Interviewer: The target is a DUF3168 domain-containing protein from Sphingosinicellaceae: MRPLGNHIHAAILRAIGDSGAFDATDREKPTLTVESMQSTDWASATFIGATHDFNLRITGSRHSVAAALCLLVGNLPDRNIPIAGHIVAEVAVIPGTQYTIGNDMIANSLTVNVLTIMD

The starting nanobody, numbered sequentially rather than by an antibody scheme, is: QVQLVESGGGLVQAGGSLRLSCTASGRDFGFDINAWFRQAPGKEREFLATVYGDPGSVYYMDSVKGRFTISRDKGKNTVYLQMDSLKPEDTAVYYCTALDLSDDGPFYWGQGTQVTVSS

Designer: All structures and effects here come from comparing computed models, not from measurements.

Interviewer: True or false: L99→P, in the binder's CDR3, weakens predicted binding.

Designer: True. L99 only grazes target L69, yet with proline the binder has no reliable placement. Proline may distort the loop's backbone.

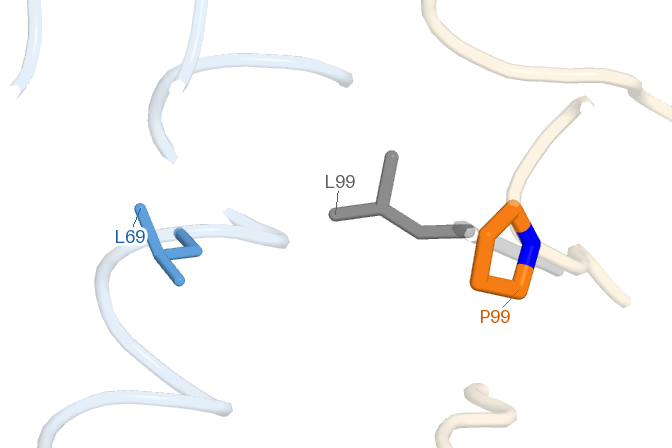
L99→P overlaid on the earlier pose near target L69, with the old side chain gray, the new one orange and target residues blue. Each close-up shows one of several predicted models, with close polar atoms joined by dashes; the text counts only contacts that most of the models share.

Interviewer: What comes of Y52→N with Y59→S, in CDR2?

Designer: No meaningful predicted shift, so the baseline stays. Y52 rests against target R62 and A66 and hydrogen-bonds to Q98; asparagine keeps A66 and bonds to the R62 backbone. At binder position 59, serine keeps target H63 but loses A67. Neither ring seems essential.

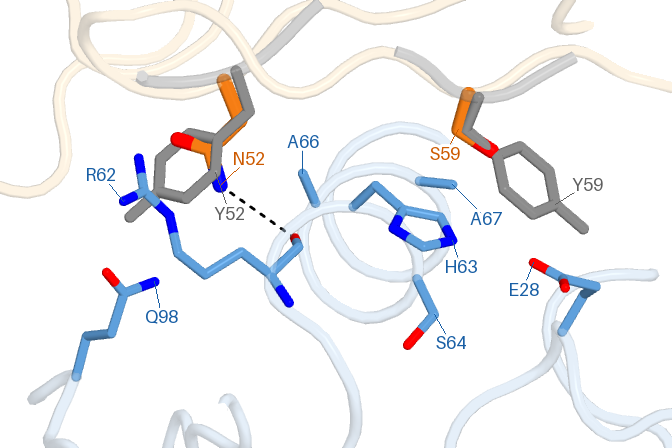
Y52→N and Y59→S with target R62, H63, A66, A67 and Q98.

Interviewer: Can I make P55→E without worrying about losing binding?

Designer: Yes, binding is predicted to improve. This CDR2 proline has no steady contact, whereas glutamate forms a salt bridge with target R62, the likely source of the gain. Nearby, binder Y52 trades target Q98 for H63. This becomes the baseline.

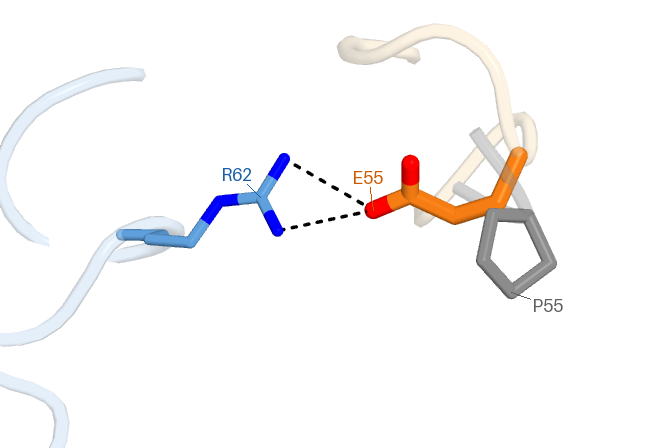
P55→E beside target R62.

Interviewer: Is the F107→L variant predicted to be the better binder?

Designer: No, predicted worse. In CDR3, F107 covers target C70, V73 and G74, and leucine leaves the pose uncertain. Its shorter, branched side chain may not span that patch.

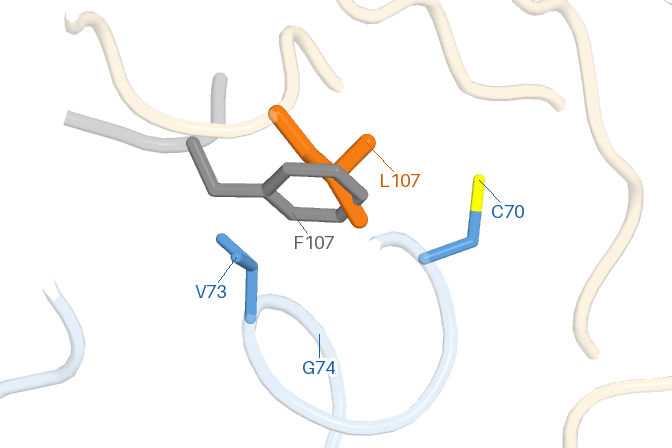
F107→L with target C70, V73 and G74.

Interviewer: True or false: Y59→R is expected to bind less tightly than the baseline.

Designer: True, by a wide margin. Y59 lies against target H63 and A67, and no convincing pose emerges with arginine. Since serine is tolerated in the earlier pair, the trouble is probably the long, positive side chain more than the missing ring.

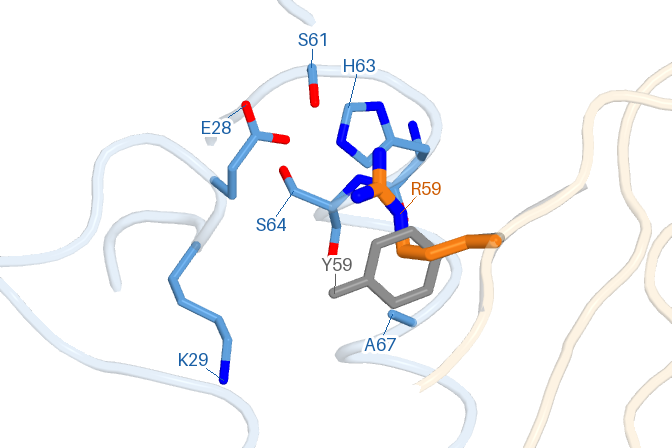
Y59→R overlaid on the earlier pose, near target E28, K29, H63 and A67.

Interviewer: What's the outcome of Y52→R with L99→N?

Designer: A large predicted reduction. Y52 contacts target R62, H63 and A66, and binder L99 now meets target V73 and P95; the variant cannot be placed reliably. Arginine might repel R62, and asparagine might suit a nonpolar patch poorly, but this round can't separate them.

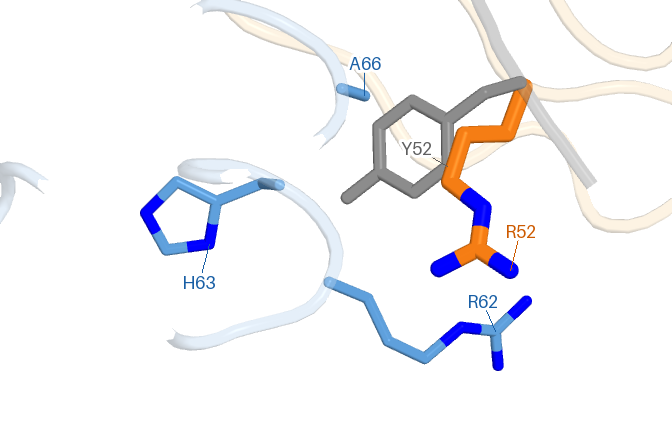
Y52→R overlaid on the earlier pose, with target R62, H63 and A66.

Interviewer: Can I make V58→G in CDR2 and G105→P in CDR3 without losing binding?

Designer: Yes, predicted binding improves greatly, and both carry forward. Neither position has a steady contact before, and afterwards G58 merely brushes target H63. Elsewhere, binder A35, T50 and L99 gain contacts with target C70, A66 and L69, respectively, while others lapse. The direct contacts don't explain the gain; altered loop shapes might.

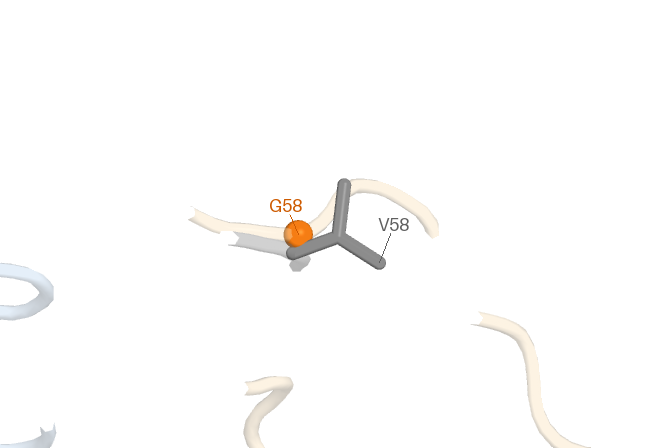
V58→G, with no target residue near enough to draw.

Interviewer: Is Y52→W predicted to make a better binder?

Designer: Yes, predicted better, and it joins the baseline. Tyrosine contacts target R62, H63 and A66; tryptophan meets E28 and H63 in a shifted pose. Binder D32 gains a salt bridge to target R62, while binder R45 loses one to target D78. The larger ring may favor a different seating.

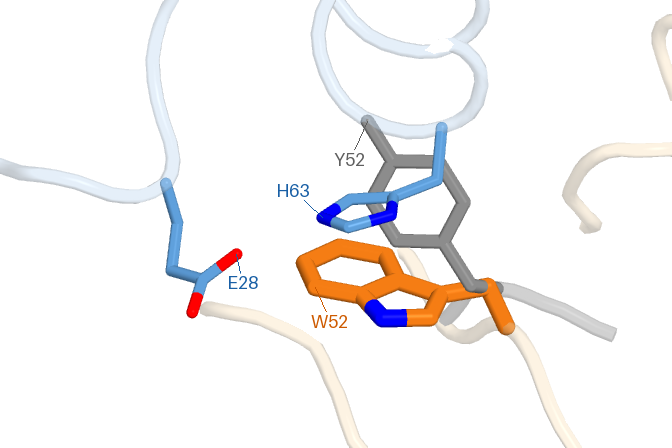
Y52→W with target E28 and H63, the old binder overlaid on the new pose.

Interviewer: True or false: combining F29→D, D100→V and F107→M lowers predicted binding.

Designer: False; it is predicted to bind more tightly, and all three are kept. Position 29, in CDR1, has no steady contact either way, and position 100, in CDR3, loses a glancing touch on target R62. Methionine keeps the phenylalanine's contacts with target C70 and V73 and adds G74, perhaps flexing where leucine can't. The pose shifts again, restoring the binder's R45 salt bridge and dropping its D32 one. No single substitution can take the credit.

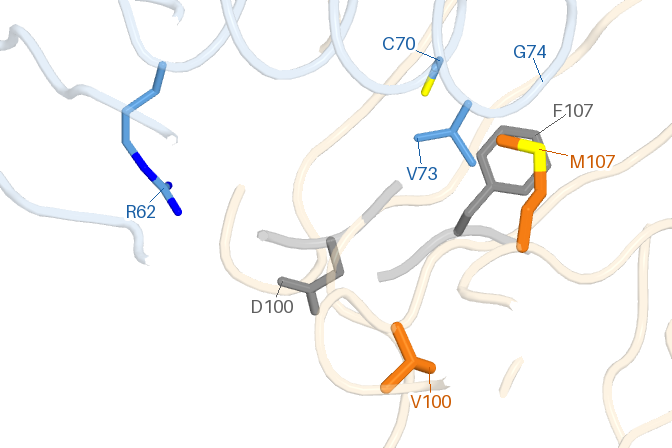
F107→M and D100→V with target R62, C70, V73 and G74.

Interviewer: What does I33→W, in CDR1, do to binding?

Designer: It causes a steep predicted drop. Both side chains contact target A66 and L69, but binder F37 loses target C70, and binder W52 loses the contacts it now makes with target I106 and the R62 backbone. The extra bulk may unseat other parts of the interface.

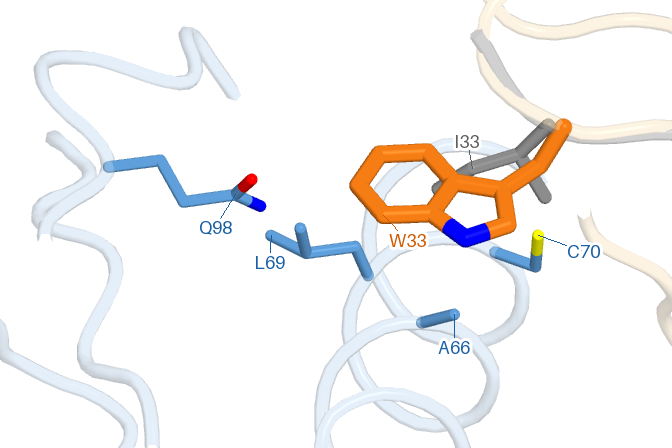
I33→W with target A66, L69, C70 and Q98.

Interviewer: Can I safely combine D54→E, G58→S and P106→Y?

Designer: No, binding is expected to fall sharply. In CDR2, D54 has a salt bridge with target R62 that the longer glutamate fails to keep, while position 58 still just brushes target H63. In CDR3, tyrosine loses the proline's contact with target P95. Losing the glycine's flexibility could matter too, so the cause is unresolved.

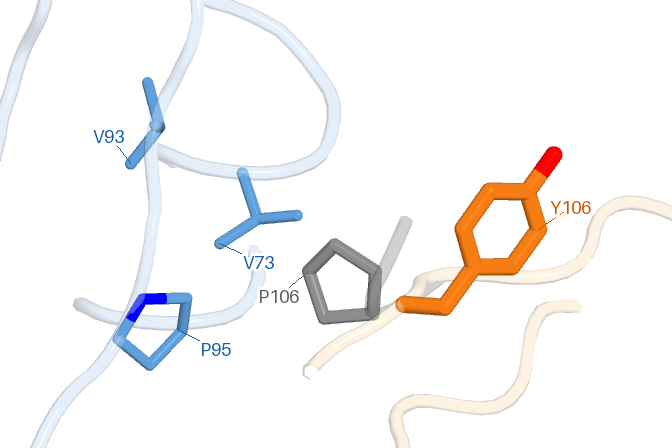
P106→Y with target V73, V93 and P95.

Interviewer: Is T50→I, in CDR2, predicted to beat the baseline?

Designer: No, predicted far worse. Threonine sits against target A66 and A67. Isoleucine swaps A67 for C70, and binder I33 loses target L69. There may be too little room against this helix for a larger side chain.

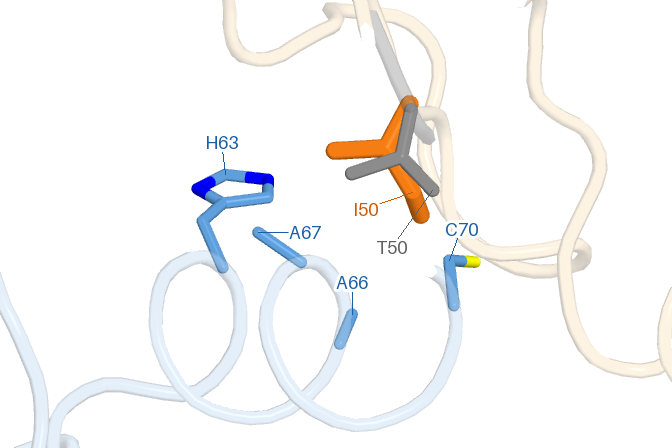
T50→I with target H63, A66, A67 and C70.

Interviewer: True or false: I33→N loosens modelled binding.

Designer: True. Isoleucine nestles against target A66 and L69, while asparagine only skims A66 and C70. Binder W52 and D54 also lose their bonds to target R62. A smaller, polar side chain probably fills this nonpolar spot poorly.

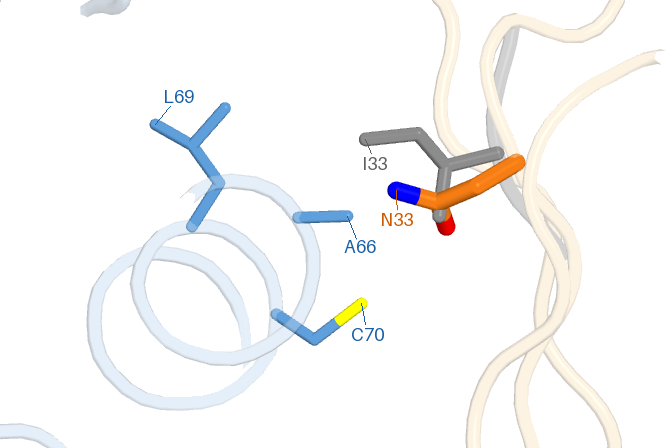
I33→N with target A66, L69 and C70.

Interviewer: What's the outcome of P106→R?

Designer: No real change in predicted binding, so proline stays. Arginine loses target P95, but binder P105 picks it up, possibly compensating. Binder I33 also loses target L69, and binder W52 and D54 their bonds to target R62, so those losses alone needn't explain the drops in other rounds.

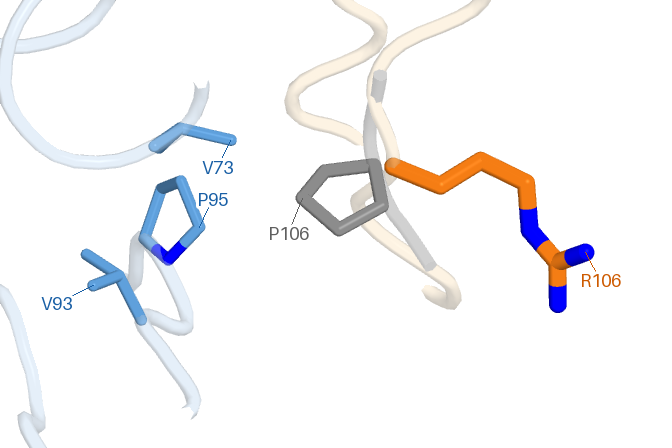
P106→R with target V73, V93 and P95.

Interviewer: Can I make E55→Q, S57→N and P106→I and still keep binding?

Designer: No, predicted binding drops heavily. E55 has a salt bridge to target R62 and a hydrogen bond to H63, whereas neutral glutamine only grazes H63. Binder position 57 keeps its backbone hydrogen bond to that histidine, and the new isoleucine loses target P95. The missing charge is a plausible cause, though it isn't isolated.

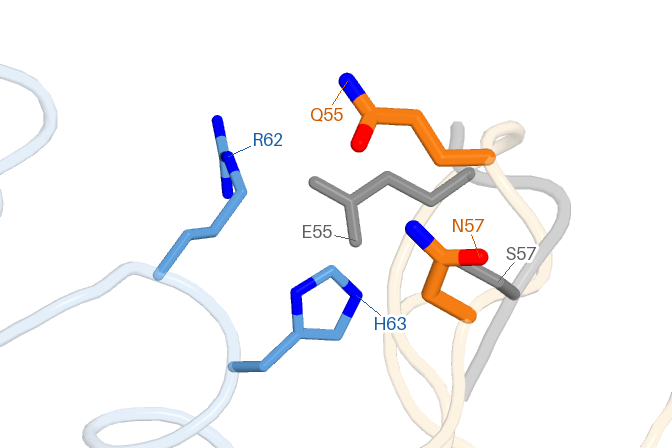
E55→Q and S57→N with target R62 and H63.

Interviewer: Is the I33→T variant predicted to bind better?

Designer: No, predicted worse. Threonine gives up the isoleucine's packing against target A66 and L69 for a faint touch on A66 and C70. It branches like isoleucine, so size and nonpolar surface seem to be what is missing.

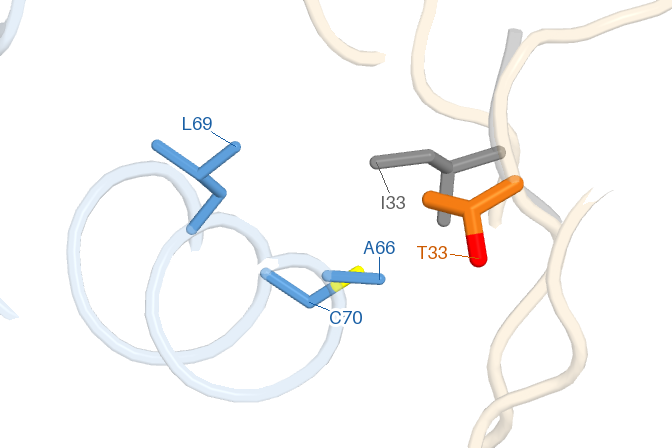
I33→T with target A66, L69 and C70.

Interviewer: Which design comes out best overall?

Designer: The one carrying F29→D, Y52→W, P55→E, V58→G, D100→V, G105→P and F107→M. Its interface is modelled with confidence, and it is predicted to bind far better than the start: QVQLVESGGGLVQAGGSLRLSCTASGRDDGFDINAWFRQAPGKEREFLATVWGDEGSGYYMDSVKGRFTISRDKGKNTVYLQMDSLKPEDTAVYYCTALVLSDDPPMYWGQGTQVTVSS

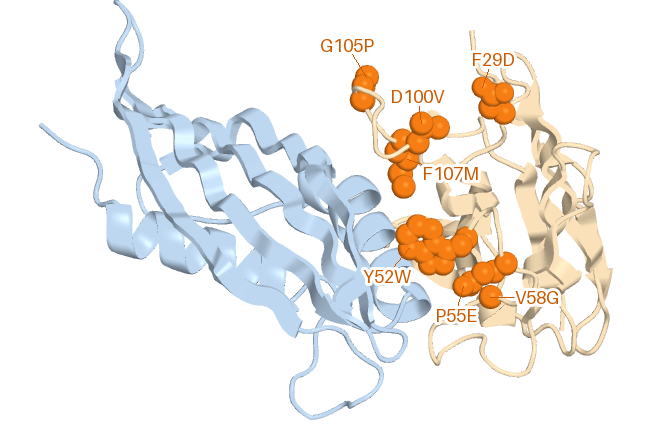
The final complex, with the target pale blue, the binder pale orange and side chains that differ from the start as orange spheres.

Interviewer: So what does this target want from a binder?

Designer: The predictions favor nonpolar packing along its helix, with charge pairs at either end. At one end, binder D54 and E55 pair with target R62, and E55 has the clearest support. Beside them, the binder's large W52 ring lies against target R62, A66 and I106. At the other end, binder R45 pairs with target D78.

In between, the binder does best with a medium-sized hydrophobic residue at 33 and a small threonine at 50. Its L99, L101 and M107 cover target L69, C70, V73, G74 and P95. Framework F37, F47 and W109 add packing, though they, like R45, are never varied. Glycine at 58 and proline at 105 are favored as a pair, despite hardly contacting the target.

The predictions argue against bulky or small polar residues at binder position 33, isoleucine at 50, arginine at 59, proline at 99 and leucine at 107. With less certainty, since the substitutions come in groups, they also disfavor adding positive charge or removing negative charge opposite target R62.